# Reading a nanobody interface, replacement by replacement

The target is a penicillin-binding protein from Bacillota, or possibly one domain of it: MDYKISDSEWKVMEILWEKGTATQSEVMDALTEGWNKNTVYTFLSRLEHKGLVAAEGSPKRYAAVIGREECVRQEEESFLNKVYHGSAGKLVAAFVEEGRLTEKEKAMLKQLLEGMDV

The binder starts as this nanobody (VHH): QLQLQESGPGLVKPSETLSLTCTVSGGSVSDIDYLWGWIRQPPGKGLEWIGDIYYTGNANYNPSLENRVTISVDTSKNQFSLKLSSVTAADTAVYYCARIEVDDNGQRYPDVRGQGTLVTVSS

Here is the predicted structure of the unmutated complex.
């Protein structure tokens, strides 16, 4: 549970989640950053060392071992705890007060709140 | 304490191969967080990246040199090496080995460098 995924590592994870499995070359081809192959190998090795990516086969293919939804939930929880002291209400209130919700998002939120019991 | 030490001949004849070894102590060439690289500085000029290698044996080279350069790693000796073939007087420089950190943005920085060794290409 104590995973910290850097911004660059997240870009690699996004590719693996989309493709299911990928070789290092396929990961490189999907990246827009223009990193050389040793930079990409470094990120794959770090993710593998963290237990977030596994590699198998010949040629070696990499796959995420953790689902995207779980990683997103961890990021949300970490941010919520750090900035809003665990209060989801404060986070929502901040977004509403700043006018950051589109009209579609406001309607969706209103619908979700009306669907909650009591 | 990580230390890097260059070794090899200080004088190389034109058209021959320049060969250097970097010995790593106080750390490991197999560290997954680092690349191992060679940099040179010709007299009166700036630093020029030659190439780097990951412990797996995968190397990247400066495109201007890639037809003449080979970098290799020997994890059992905790060393990495440079071979530059077909040298001319333009290859006279101080050669440094370096540990290269890959940061979270994918940028590469030499964070530890050897003291350097002068290699002169001369008849």
């Amino acid at each position: 549970m104590d995973y910290k995924i850097s911004d660059s590592e997240w870009k690699v994870m996004e590719i693996l989640w989309e493709k299911g499995t990928a070789t290092q070359s396929e990961v490189m081809d999907a990246l827009t950053e223009g990193w050389n192959k040793n930079t990409v190998y470094t990120f794959l090795s770090r993710l593998e060392h963290k237990g977030l990516v596994a590699a198998e086969g010949s040629p070696k293919r990499y796959a995420a071992v953790i689902g995207r939804e779980e990683c997103v939930r961890q990021e949300e929880e970490s941010f919520l705890n750090k900035v809003y002291h665990g209060s989801a209400g404060k986070l929502v209130a901040a977004f509403v007060e700043e006018g950051r919700l589109t009209e579609k998002e406001k309607a969706m939120l209103k619908q979700l709140l009306e669907g909650m019991d009591v | 304490q990580l230390q890097l030490q260059e070794s090899g001949p200080g004088l190389v004849k034109p058209s021959e191969t320049l060969s250097l070894t970097c010995t790593v102590s106080g750390g490991s060439v197999s560290d997954i967080d680092y690349l191992w690289g060679w940099i040179r500085q010709p007299p009166g000029k700036g630093l020029e990246w030659i190439g780097d290698i990951y412990y797996t044996g995968n190397a990247n080279y400066n495109p201007s040199l890639e037809n003449r350069v080979t970098i290799s790693v020997d994890t059992s000796k905790n060393q990495f090496s440079l071979k530059l073939s077909s040298v001319t007087a333009a290859d006279t420089a101080v050669y440094y080995c370096a540990r290269i950190e890959v940061d979270d943005n994918g940028q590469r920085y030499p964070d530890v460098r050897g003291q350097g060794t002068l290699v002169t290409v001369s008849s």

The site is mostly helical. The binder's CDR1 loop meets target N38, S45, R46 and H49, CDR2 lies along the target from N36 to S45, and CDR3 reaches target S6, S8, W35, T42, F43 and R46. Numbering is sequential along each chain and follows no antibody scheme.

All structures here are modeled, and every binding outcome is computed from them, not measured. Each candidate is compared with the parent sequence, the best design so far. Replacements are always in the binder.

## E101Y/N105D

Binder E101 has no steady contact, while N105 makes a backbone hydrogen bond to target W35. What happens when they become tyrosine and aspartate?

Predicted binding is improved, and this candidate becomes the parent sequence. Y101 only grazes target R46, and D105 brushes target S8 and W35, so the contacts do not explain the gain.

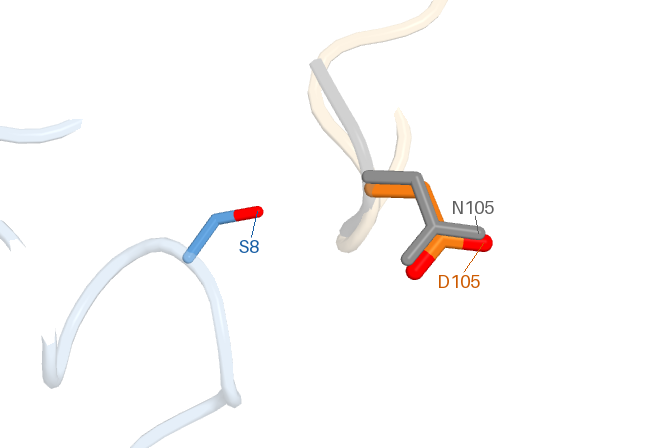
N105D beside target S8, with the old side chain gray, the new one orange and the target blue. Each close-up shows one of several predicted models, with close polar atoms joined by dashes; only those that persist from model to model count as bonds in the text.

## A59T/R108Q

Binder A59 lightly touches target K37 and N38, and R108 skims target N36 and T39. How do threonine and glutamine fare in their place?

The pair is predicted to be advantageous and is carried forward. T59 makes a backbone hydrogen bond to target K37, and Q108 hydrogen-bonds to target N36 and T39. Binder D105 also recovers the backbone bond to target W35. These bonds may outweigh packing lost elsewhere on target K37 and F43, and the approach of binder D104 to the like-charged target E9.

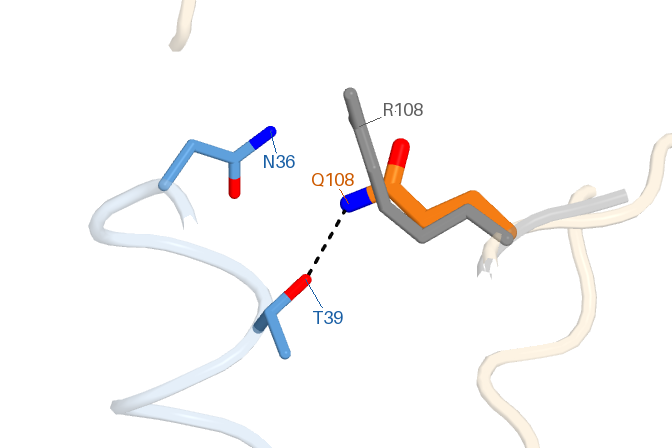
R108Q with target N36 and T39.

## Y54F/D105E

Binder Y54 rests against target Y41, T42 and S45 and hydrogen-bonds to S45, while D105 has its backbone bond to target W35. What follows from removing the tyrosine's hydroxyl and lengthening the acid?

Predicted binding is reduced, so the parent sequence stays. F54 keeps the packing without the hydrogen bond, and E105 only brushes target S8 and W35. Either missing bond could be responsible.

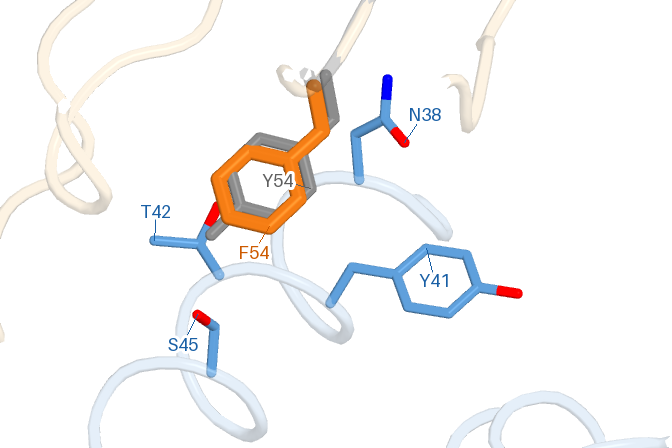
Y54F with target N38, Y41, T42 and S45.

## N58S/N60D

Binder N58 makes a backbone hydrogen bond to target N38 and leans on target Y41, while N60 lies against target N36. Do serine and aspartate suit this patch?

They are predicted to improve binding, and both join the parent sequence. S58 keeps the old contacts and adds a hydrogen bond to target N38. D60 fits against target N36, K37 and N38 and bonds to the N38 backbone, while binder V102 regains target F43. The small hydroxyl plausibly fits beside N38, and the acid may complement K37's positive charge.

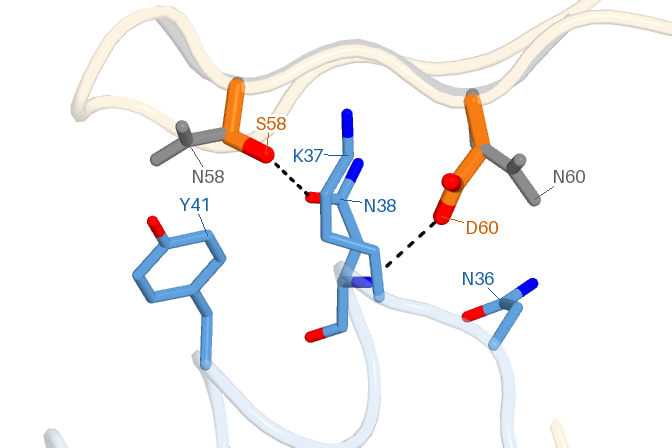
N58S/N60D with target N36, K37, N38 and Y41.

## Y54G/G106L

Binder Y54 covers target Y41, T42 and S45, whereas G106 hardly reaches target S8, W35, T39 and F43. What if the first loses its side chain and the second becomes leucine?

Predicted binding is greatly reduced, and the candidate is dropped. L106 settles against target W35 and F43, but G54 has only a faint contact with target N38. The new hydrophobic packing apparently cannot repay the loss of the tyrosine.

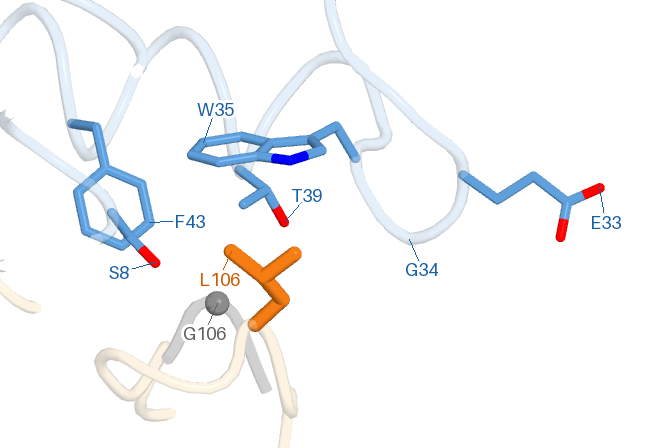
G106L with target S8, W35, T39 and F43.

## D52G/D104N

Binder D52 hydrogen-bonds to target N38. D104 sits against target S6 and makes a backbone bond to target S8. What comes of exchanging these acids for glycine and asparagine?

The exchange is predicted to be severely damaging and is not kept. The binder cannot be placed reliably, so there are no new contacts to read. Glycine cannot supply the side-chain bond to N38, a plausible cause, though D104N may contribute.

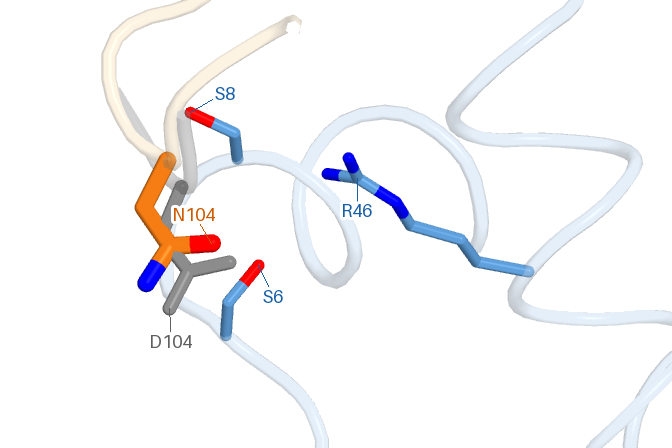
D104N with target S6, S8 and R46.

## V102N/D104S

Binder V102 nestles against target T39, T42 and F43, with a backbone bond to target R46, and D104 meets target S6 and S8. How does the site receive asparagine and serine?

They are predicted to impair binding, and the parent sequence stands. N102 hydrogen-bonds to both target threonines but leaves F43, while S104 keeps S8 but leaves S6. Binder D33 also loses its backbone bond to R46. Polar groups must shed water to bond, so the additions may not cover these losses.

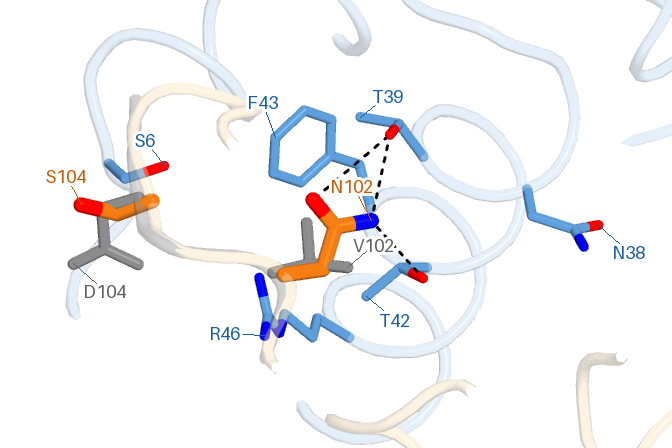
V102N/D104S with target S6, T39, T42, F43 and R46.

## L35D/V102I

Binder L35 lies against target N38, and V102 against target T39, T42 and F43. What do an acid at 35 and a larger hydrophobic residue at 102 bring?

Predicted binding is reduced, and neither is retained. D35 adds a hydrogen bond to target N38, and binder D104 gains a salt bridge to target R46. Yet I102 loses target F43, and binder D60 loses target K37. Altered packing or the cost of burying a charge may be to blame.

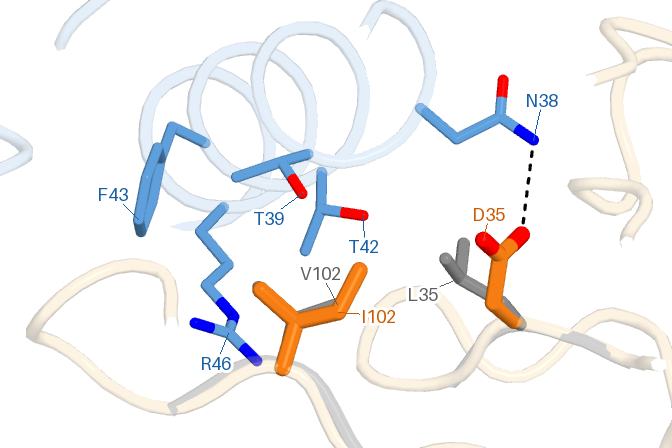
L35D/V102I with target N38, T39, T42, F43 and R46.

## I53Y/S58M

Binder I53 just reaches target N38, while S58 bonds to it through backbone and side chain and leans on target Y41. What is the effect of the larger tyrosine and methionine?

This candidate is predicted to be damaging and is set aside. Y53 still scarcely meets the target. M58 adds packing on target K37 but lacks serine's side-chain bond to N38, which may matter more.

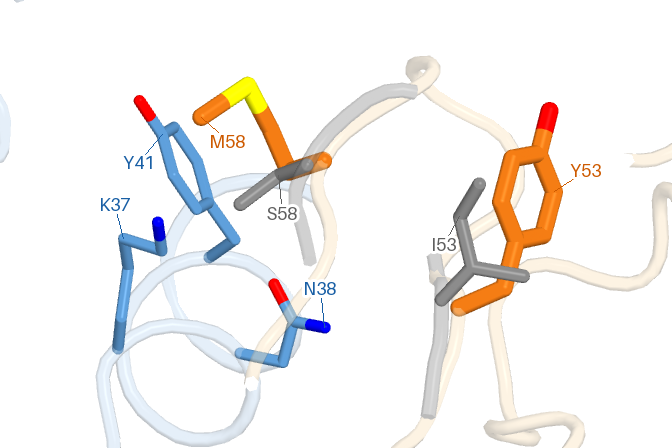
I53Y/S58M with target K37, N38 and Y41.

## Y54F/S58I

The hydroxyls of binder Y54 and S58 bond to target S45 and N38, respectively. How do the nonpolar phenylalanine and isoleucine compare?

Predicted binding is sharply reduced, leaving the parent sequence in place. F54 touches target Y41 and S45 without a hydrogen bond, and I58 lies against target K37 and Y41 with no bond to N38. Binder D60 also lets go of N38, suggesting that the network around this target residue is disrupted.

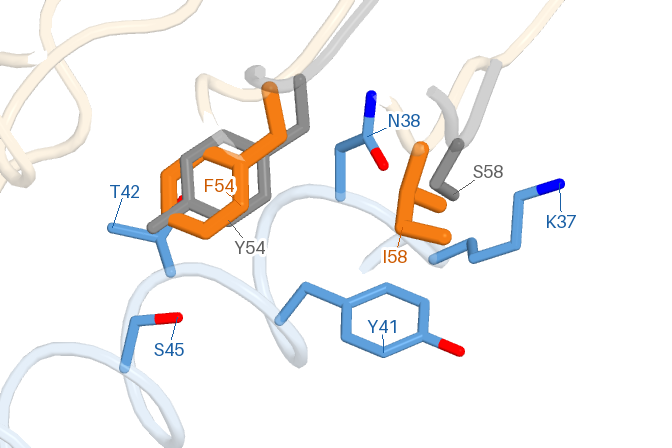
Y54F/S58I with target K37, N38, Y41, T42 and S45.

## D105N/P110I

In the current parent sequence, D105 only skims target S8 and W35, and P110 has no steady contact. Does it matter if 105 returns to asparagine and 110 becomes isoleucine?

Predicted binding is essentially unchanged, and the parent sequence is kept. N105 makes the same glancing contacts, and I110 makes no lasting one. Both positions probably lie outside the core of the interface.

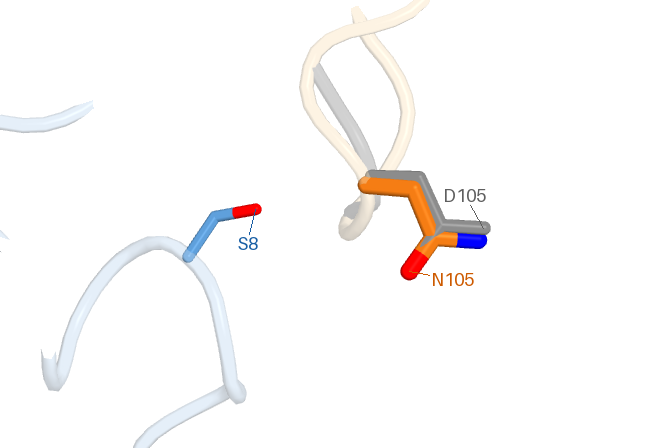
D105N with target S8.

## Y54Q/S58M

Binder Y54 spans target Y41, T42 and S45, and S58 bonds to target N38. What happens with the flexible glutamine and methionine?

The replacements are predicted to impair binding greatly and are discarded. Q54 keeps target Y41 and the bond to S45 but loses T42, while M58 again lacks the side-chain bond to N38. Binder I32 slips off target S45, and binder D60 loses its bond to the N38 backbone. Preserving the S45 bond alone seems insufficient.

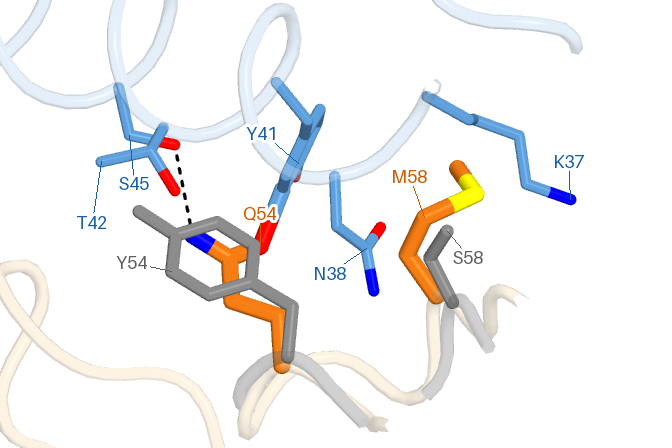
Y54Q/S58M with target K37, N38, Y41, T42 and S45.

## I32R/G106S

Binder I32 rests on target S45, R46 and H49, and G106 grazes target S8, W35, T39 and F43. Where do arginine and serine lead?

Predicted binding is reduced, so neither goes forward. R32 hydrogen-bonds to target S45 but no longer lies against R46. S106 bonds to target S8 and W35 and presses against W35 and F43. Repulsion between binder R32 and target R46 may outweigh those additions.

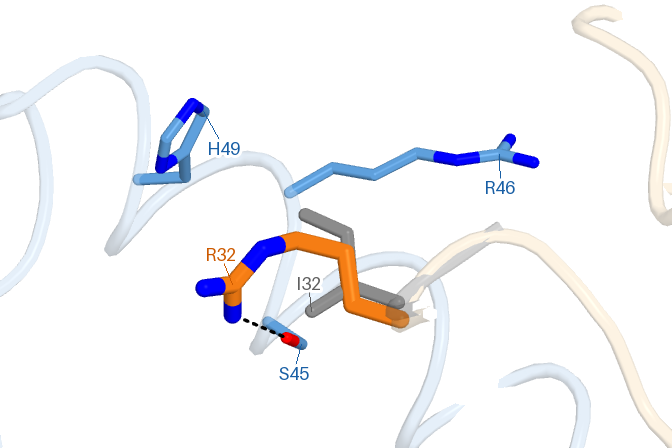
I32R with target S45, R46 and H49.

## Y54R/Y101F

Binder Y54 covers target Y41, T42 and S45, while Y101 only brushes target R46. What do arginine and phenylalanine do here?

They are predicted to be tolerated, with binding about the same, and the parent sequence stays. R54 lies against target N38 and Y41 and hydrogen-bonds to target T42 and S45. F101 remains peripheral. Arginine's long stem and polar tip seem able to stand in for tyrosine's ring and hydroxyl.

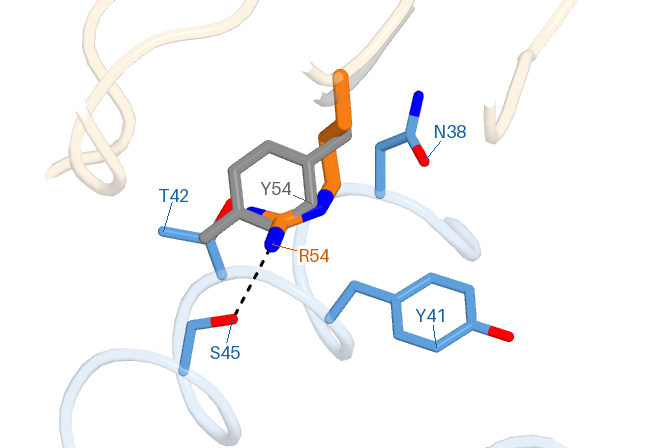
Y54R with target N38, Y41, T42 and S45.

## L35H/S58E

Binder L35 sits against target N38, and S58 hydrogen-bonds to it. How does this patch respond to histidine and glutamate?

The pair is predicted to be highly damaging and is not adopted. H35 bonds to target T42 and the N38 backbone, and E58 forms a salt bridge with target K37. However, binder positions 58 and 60 lose their bonds to N38, and binder D33 loses its backbone bond to target R46. The new interactions probably displace more valuable ones.

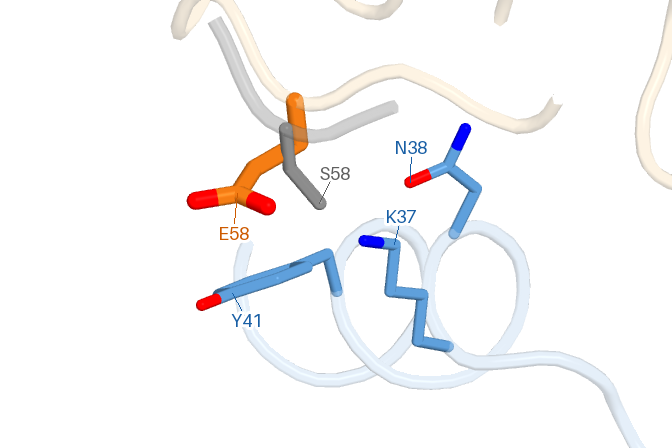
S58E with target K37, N38 and Y41.

## What this target wants from a binder

The best design combines E101Y/N105D, A59T/R108Q and N58S/N60D: QLQLQESGPGLVKPSETLSLTCTVSGGSVSDIDYLWGWIRQPPGKGLEWIGDIYYTGSTDYNPSLENRVTISVDTSKNQFSLKLSSVTAADTAVYYCARIYVDDDGQQYPDVRGQGTLVTVSS

Its predicted binding is greatly improved over the start, with moderate confidence in the modeled interface.

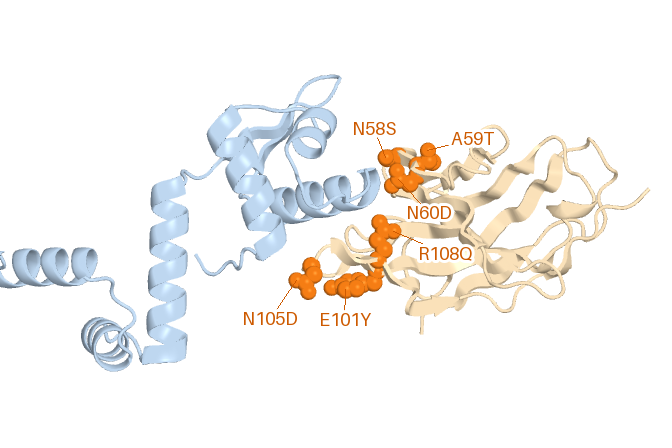
The final complex, with the target pale blue, the binder pale orange and side chains that differ from the start as orange spheres.

Because replacements come in pairs, preferences at single positions are inferences. The predictions favor a compact polar network around target N36 to T39, supplied by binder D52, S58, T59, D60 and Q108, with leucine alongside at binder 35. At binder 54, they favor a side chain that both packs and hydrogen-bonds across target Y41, T42 and S45, as tyrosine and apparently arginine do.

They also favor hydrophobic binder residues at two sites: I32 against target S45, R46 and H49, and V102 against target T39, T42 and F43. Binder D33 supplies a salt bridge to target R46, and binder D104 holds target S6 and S8.

The predictions disfavor candidates with a larger residue in place of binder S58, with glycine, phenylalanine or glutamine at 54, or with glycine at 52. Extra hydrogen bonds or salt bridges are not expected to help when they cost the N38 network or the packing around it.